Designing a helical binder for a lactose-specific EIIA protein

A binder for the Streptococcus PTS system lactose-specific EIIA component had to cover a long helical surface of mixed chemistry. Leucines, isoleucines and aromatic rings offered nonpolar contact, but charged side chains lay among them, and these are costly to bury without a partner. All structures and outcomes here were computed, and no affinity was measured.

Target sequence: MNCEEMTMLGFEIVAFAGDARSKLLEALSKAESGQFDEAEALVEAANQCIVEAHKSQTTLLAKEASGEDLELSFTIRQKNLLWSRWKS

Starting binder, 93 residues: SKFELIKIVIKNYDELQEEKLDDNDKDKREKLIELVKDEAATEELRDMVEKIFKRLESSGSSREAIKVIFKIIDVLMEIYDIVEDLIDILKRS

Predicted complex (target, then binder):
């Protein structure tokens, strides 16, 4: 698959990630006002956006695997590094 | 001002969405990398969530409120992971 297809999948991931963040911002507002049922519904909607982003990510990684070696060790290393910074 | 920063990130994302595929995919990839770097600034959103969580915890808020905040933090962690994975892919392509 070519650079254009990977770029389009990247736009989809950013689109779904941005939608999820927008919903989380609204959920924070609802939680601050004590509207917890509405906040939970917004969190669930954000989760659905993340599910769609994961589908695009899986397609992206599968296209890499079908053509060449995966750089799973680099990706895993970056995830572990970022996860450590989040938890510290 | 944290909401203003988040609005700027969302606005830049919307502008990228309006750009259709064209012949200059390299420029679109550079814009995507810039947007992904701005999205990686989710640490400000995370800090805001953590401050709200501490405030709710200190006030003796209900378990339901605390559970909602934990769920928000979990989804933020997923967004952060996805964005960083995308950065890695874009850097190597």
């Amino acid at each position: 698959m070519n650079c254009e297809e990977m770029t389009m999948l990247g736009f989809e991931i950013v689109a779904f990630a941005g939608d999820a963040r927008s919903k989380l911002l609204e959920a924070l507002s609802k939680a601050e006002s004590g509207q917890f049922d509405e906040a939970e519904a917004l969190v669930e909607a954000a989760n659905q956006c993340i599910v769609e982003a994961h589908k695009s990510q899986t397609t992206l990684l599968a296209k890499e695997a079908s053509g060449e070696d995966l750089e799973l060790s680099f990706t895993i290393r970056q995830k572990n590094l970022l996860w450590s910074r989040w938890k510290s | 001002s944290k909401f203003e920063l988040i609005k700027i990130v969302i606005k830049n994302y919307d502008e990228l969405q309006e750009e259709k595929l064209d012949d200059n995919d390299k420029d679109k990839r550079e814009k995507l990398i810039e947007l992904v770097k701005d999205e990686a600034a989710t640490e400000e959103l995370r800090d805001m969530v953590e401050k709200i969580f501490k405030r709710l915890e200190s006030s003796g808020s209900s378990r339901e409120a605390i559970k909602v905040i934990f769920k928000i933090i979990d989804v933020l962690m997923e967004i952060y992971d996805i964005v960083e994975d995308l950065i890695d892919i874009l850097k190597r392509s």

The starting binder laid its fourth helix along the site, with Ile72, Val75 and Leu76 against target Leu24, and Ile79 and Ile82 against target Ile50. Its third helix reached target Leu25 and Glu32. Each variant carried one or more replacements in the binder and was compared with the parent, the best design up to that point.

1. R46Y was predicted to leave binding about the same. Neither arginine nor tyrosine at this third-helix position touched the target consistently, so although the binder shifted, the new ring found no partner. The starting design remained the parent.

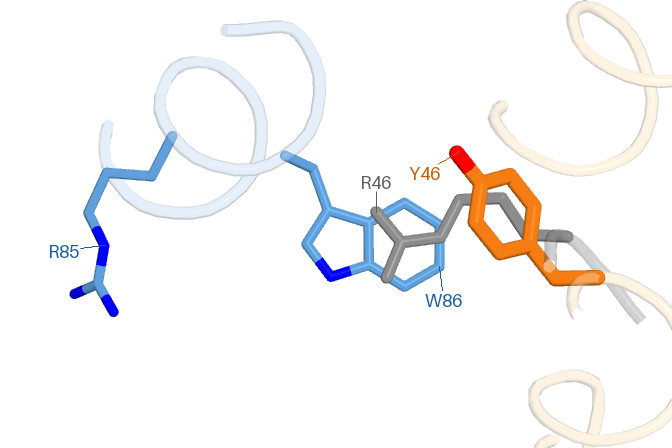
R46Y near target Arg85 and Trp86, with the old side chain gray, the new one orange and target residues blue. The close-ups each come from a single predicted structure, whose polar contacts are dashed; the text goes by what most predictions agree on, which may be fewer bonds.

2. Together, E39A, I72A and R92N were predicted to diminish binding greatly, and were discarded. Binder Ile72 had rested on target Leu24, Ala27 and Leu28, and binder Arg92 had paired with target Glu64, while the loop residue Glu39 had no lasting contact. The variant could not be placed reliably on the target. Lost nonpolar bulk, the lost charge pair, or both may have been responsible.

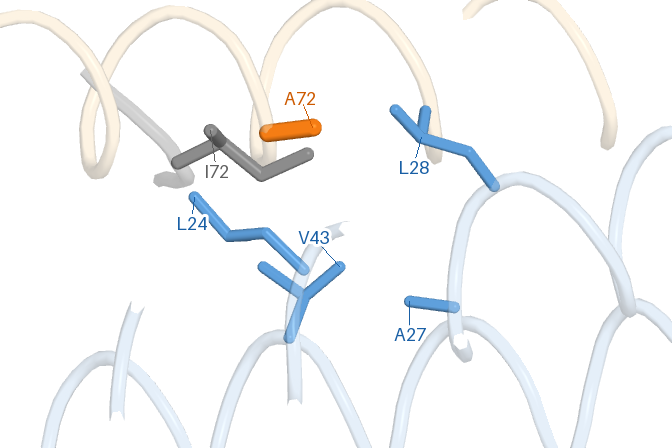
I72A with target Leu24, Ala27, Leu28 and Val43.

3. K51R was predicted to boost binding. The lysine, in the third helix, had made no stable contact. Arginine lay against target Leu28, hydrogen-bonded to Ser29 and formed a salt bridge with Glu32, while binder Val75 gained contact with target Ala46. Since the charge was unchanged, the benefit probably came from arginine's longer reach and its flat guanidinium group, which can engage several partners at once. This variant became the parent.

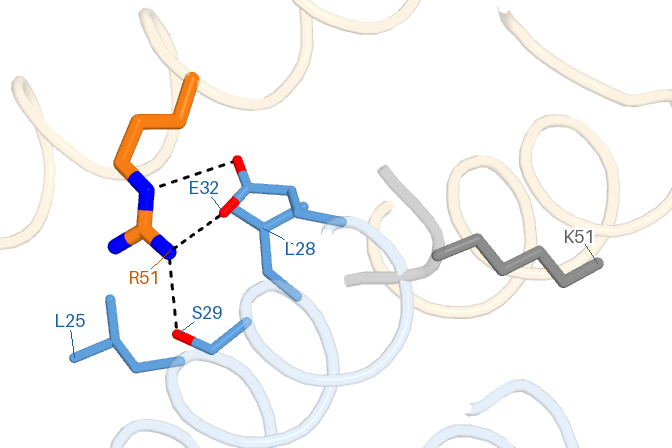
K51R with target Leu25, Leu28, Ser29 and Glu32.

4. The combination of E64R, V68I and D74I, all in the fourth helix, made little difference to predicted binding. Arg64 kept the contact with target Phe36 and added salt bridges to Asp37 and Glu40. Ile68 reached beyond target Glu40 to Phe36 and Ala39, and Ile74 found target Trp83. However, the binder moved, breaking links from its Lys71 to target Glu40 and its Asp85 to target Gln57. Gains and losses may have cancelled, and the parent was kept.

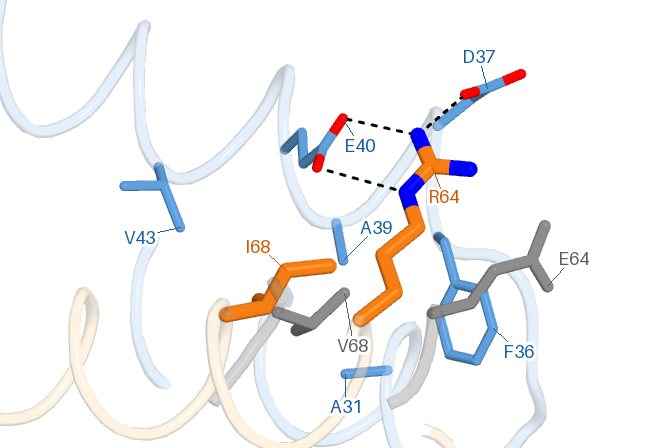
V68I and E64R with target Phe36, Asp37, Ala39 and Glu40.

5. With E64R, E78L and S93N, predicted binding again held level. Arg64 paired with target Asp37 and Glu40, and Leu78 settled on target Ile50, which the glutamate had only grazed. At the binder's end, Asn93 touched target Met6 and hydrogen-bonded to target Glu64. The contacts did not explain why these additions brought no advantage, and none was adopted.

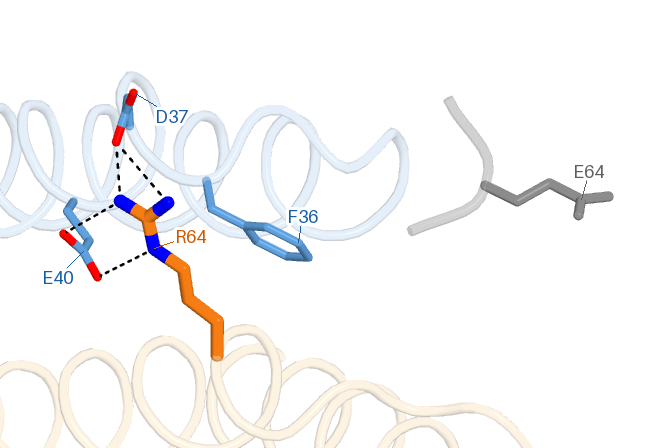
E64R with target Phe36, Asp37 and Glu40.

6. A large drop in predicted binding followed I52L, E78W and I79L, so the parent stood. Leu52 kept the contact with target Leu28 and added Glu32, while Trp78 spread across target Ile50, Leu82, Trp83 and Trp86. Leu79 lost the contacts that isoleucine had made with target Ala20 and Trp86, and the binder shifted. The bulky indole or the altered branching at position 79 may have disturbed a close fit.

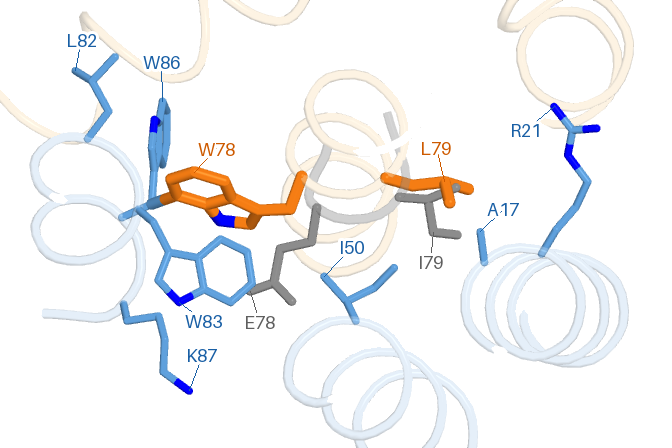
I79L and E78W with target Ala17, Arg21, Ile50, Trp83 and Trp86.

7. V68F, D85E and I87V were together predicted to diminish binding sharply, and were set aside. Valine 68 had touched target Glu40; the phenylalanine also reached Ala27, Ala31, Phe36, Ala39 and Val43, while binder Glu64 lost target Phe36. Glu85 lay against target Gln57 and Leu61 without the aspartate's hydrogen bond to Gln57, and the shorter Val87 lost target Trp83. Crowding by the ring was one possible cause, inseparable here from the other changes.

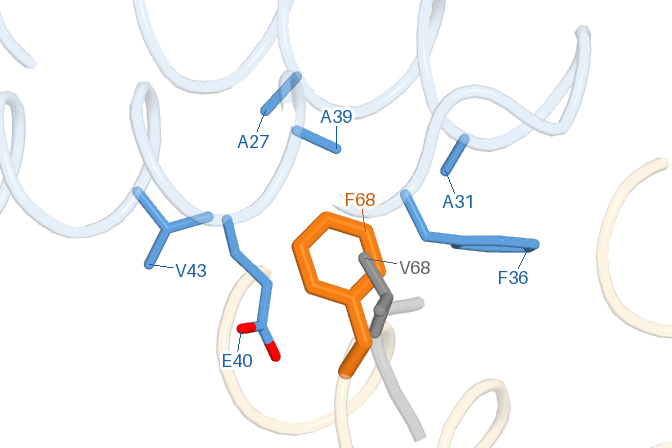
V68F with target Ala27, Ala31, Phe36, Ala39, Glu40 and Val43.

8. V9L, I10E and R55L were predicted to boost binding and were carried into a new parent. Positions 9 and 10, in the first helix, had no regular target contact before or after. Arg55 had leaned on target Glu32, and leucine extended that contact to Ala31. With binder Arg51 already pairing with Glu32, a nonpolar neighbour may have suited this spot better, though R55L was not tested alone. The gain came despite lost contacts with target Phe36, Ala46 and Gln57.

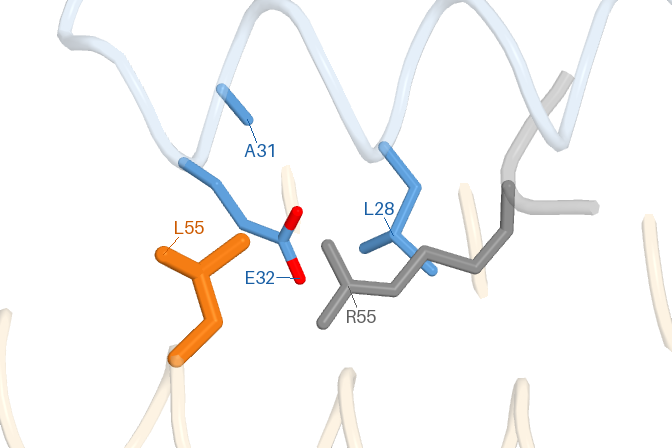
R55L with target Leu28, Ala31 and Glu32.

9. A65K had no appreciable effect on predicted binding and was not retained. Lysine touched target Phe36, as alanine had, and a shift of the binder brought its Ile69 onto the same ring. The position apparently accepted a long side chain without profiting from it.

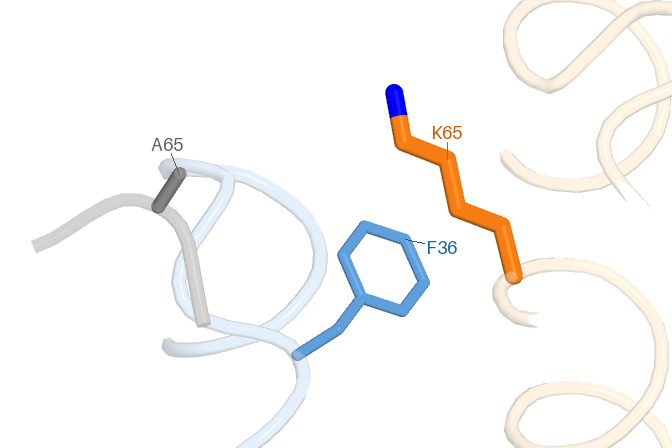
A65K with target Phe36.

10. L32P was predicted to diminish binding, leaving the parent in place. Neither residue made a persistent target contact, and the binder even regained its hydrogen bond from Asp85 to target Gln57. Proline lacks the amide hydrogen that a helix needs, so it may have acted indirectly by distorting the binder's second helix.

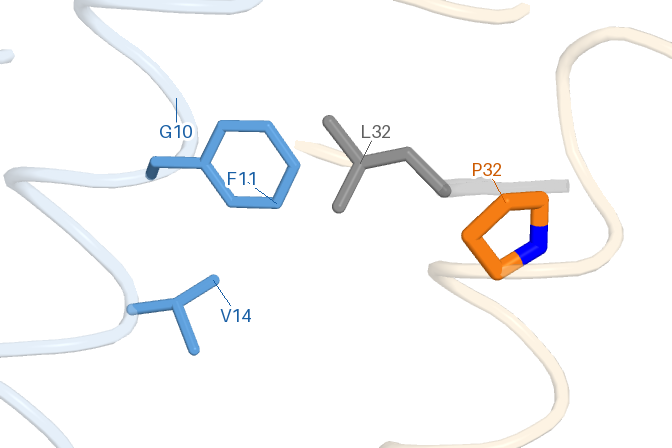
L32P near target Gly10, Phe11 and Val14.

11. The variant with M48Q, R51F and D74I was predicted to diminish binding severely and was dropped. Binder Met48 had covered target Leu24 and Leu25, whereas the polar glutamine only brushed Arg21. Phe51 still met target Leu28 but could not bond to Ser29 or Glu32, and position 74 stayed clear of the target. The binder shifted, and its Leu55 left target Ala31. The third helix had probably lost both its nonpolar and its polar hold.

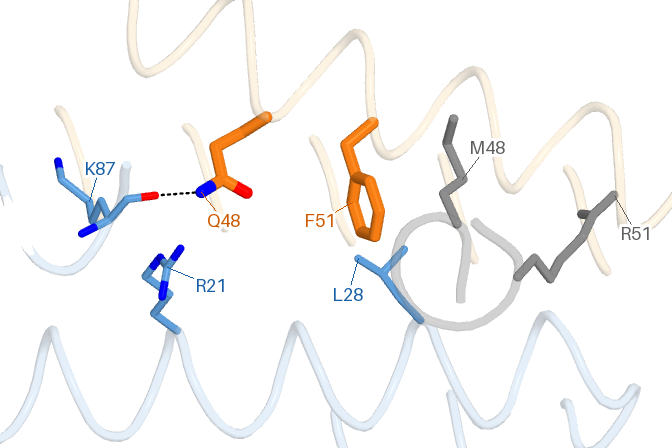
R51F and M48Q with target Arg21 and Leu28.

12. Predicted binding was essentially unchanged by K71E, which was not adopted. The replacement turned a salt bridge with target Glu40 into a close approach of like charges, while binder Glu64 regained target Phe36. This suggested that the salt bridge contributed little, perhaps because water screened the charges.

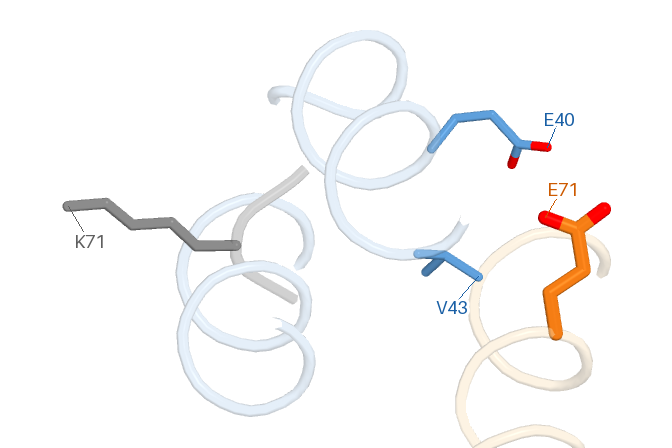
K71E with target Glu40 and Val43.

13. R29H, I52K and L90M were jointly predicted to diminish binding, and the parent was retained. Position 29 stayed off the interface, and Met90 just skimmed target Trp83, where leucine had no steady partner. Lys52 kept isoleucine's contact with target Leu28 and added Glu32. The binder shifted toward target Phe11 and Val14, its Met48 leaving target Leu24 and Leu25 and its Arg51 leaving target Leu28. A charge introduced beside this leucine patch may have unseated the third helix.

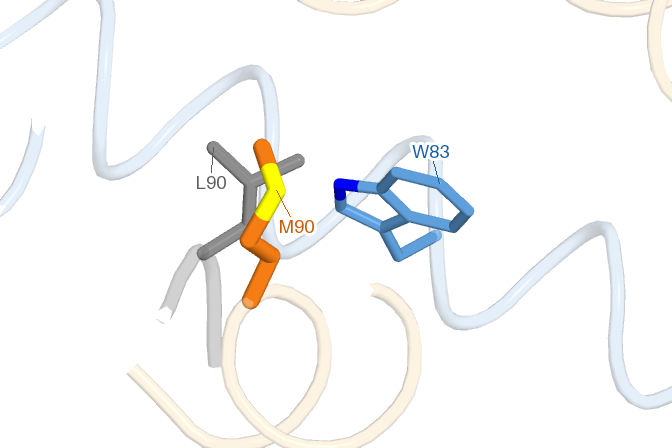
L90M with target Trp83.

14. K2S, L45T and E64R together were predicted to boost binding, and this variant became the parent. Positions 2 and 45 had no steady target contact in either form. Arg64, unlike the parent's glutamate, lay on target Phe36 and paired with Asp37 and Glu40. The binder also shifted, bringing its Ala40 to target Trp83, with a backbone hydrogen bond to Trp86, and its Glu44 to target Leu25. Because E64R had appeared twice without a net gain, the new seating may have mattered more than the salt bridges.

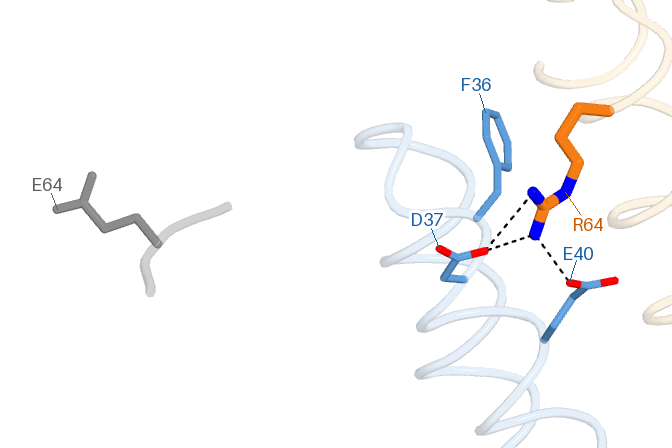
E64R with target Phe36, Asp37 and Glu40.

15. Combining V68I, I72T and I79D was predicted to diminish binding greatly, and none was kept. Ile68 preserved valine's contacts with target Phe36 and Glu40. The smaller, polar Thr72 lost target Ala27 and scarcely reached Leu24. Asp79 touched target Ala17 and Ile50 but gave up Ala20, Arg21, Leu24 and Trp86. Placing a hydroxyl and a carboxylate in the nonpolar centre of the interface was the likeliest cause.

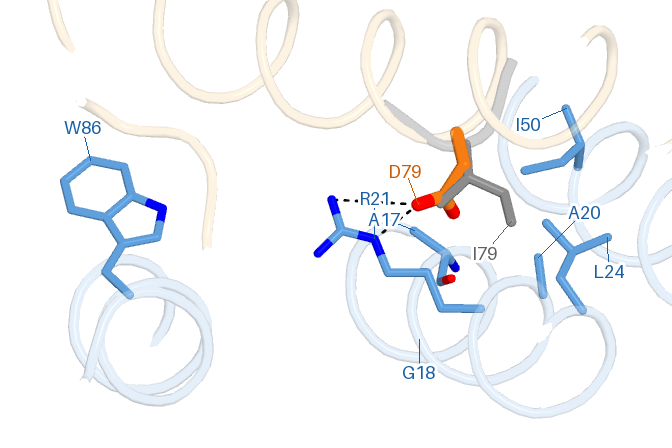
I79D with target Ala17, Ala20, Arg21, Leu24, Ile50 and Trp86.

16. R64L left predicted binding much as it was, so the parent stayed. Leucine retained the contact with target Phe36 but gave up the salt bridges to Asp37 and Glu40. Those charge pairs therefore seemed dispensable, at least when a nonpolar side chain covered the ring.

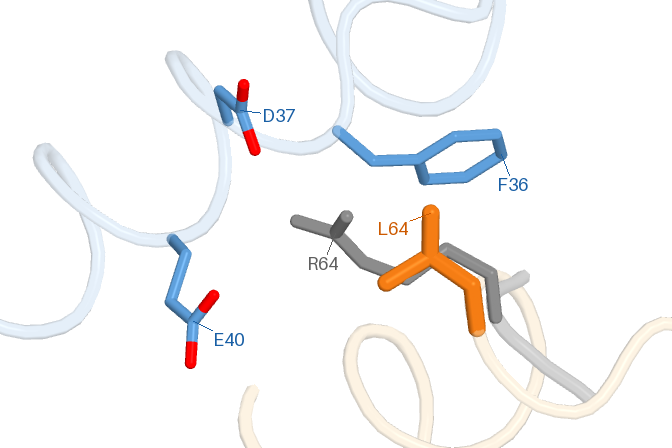
R64L with target Phe36, Asp37 and Glu40.

The best design was variant 14, carrying K2S, V9L, I10E, L45T, K51R, R55L and E64R. It was predicted to bind far better than the starting design, with a confidently modelled interface.

Final sequence: SSFELIKILEKNYDELQEEKLDDNDKDKREKLIELVKDEAATEETRDMVERIFKLLESSGSSRRAIKVIFKIIDVLMEIYDIVEDLIDILKRS

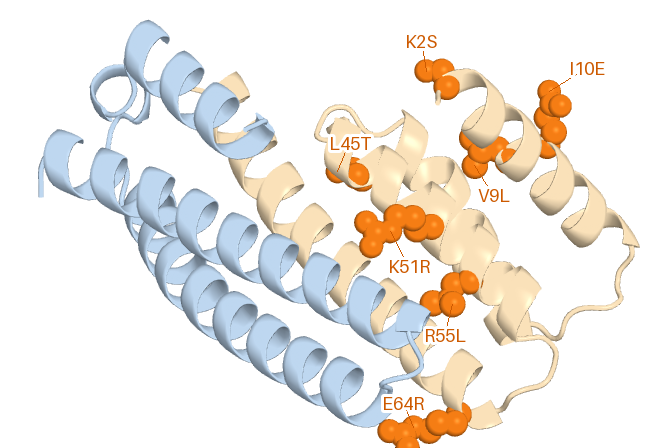
The final complex, with the target pale blue, the binder pale orange and side chains that differ from the start shown as orange spheres.

The predictions favored a nonpolar core, with binder Met48, Ile52, Ile72 and Ile79 covering target Leu24, Leu25, Leu28 and Ile50. Every variant that altered one of these fared worse, although each carried other replacements too. The fourth helix extended this surface through Ile82, Leu86 and Ile89, and the binder's Ala40 and Ile87 met target Trp83. Beside the core, the predictions favored arginine at binder position 51, facing target Ser29 and Glu32, the only replacement to help on its own. Leucine at 55 accompanied a further gain. Binder positions 64, 65 and 71, near target Phe36 and Glu40, tolerated quite different side chains. The changes to avoid, on these predictions, were smaller or polar residues in the core, proline within a helix and, less certainly, large rings at binder positions 68 and 78.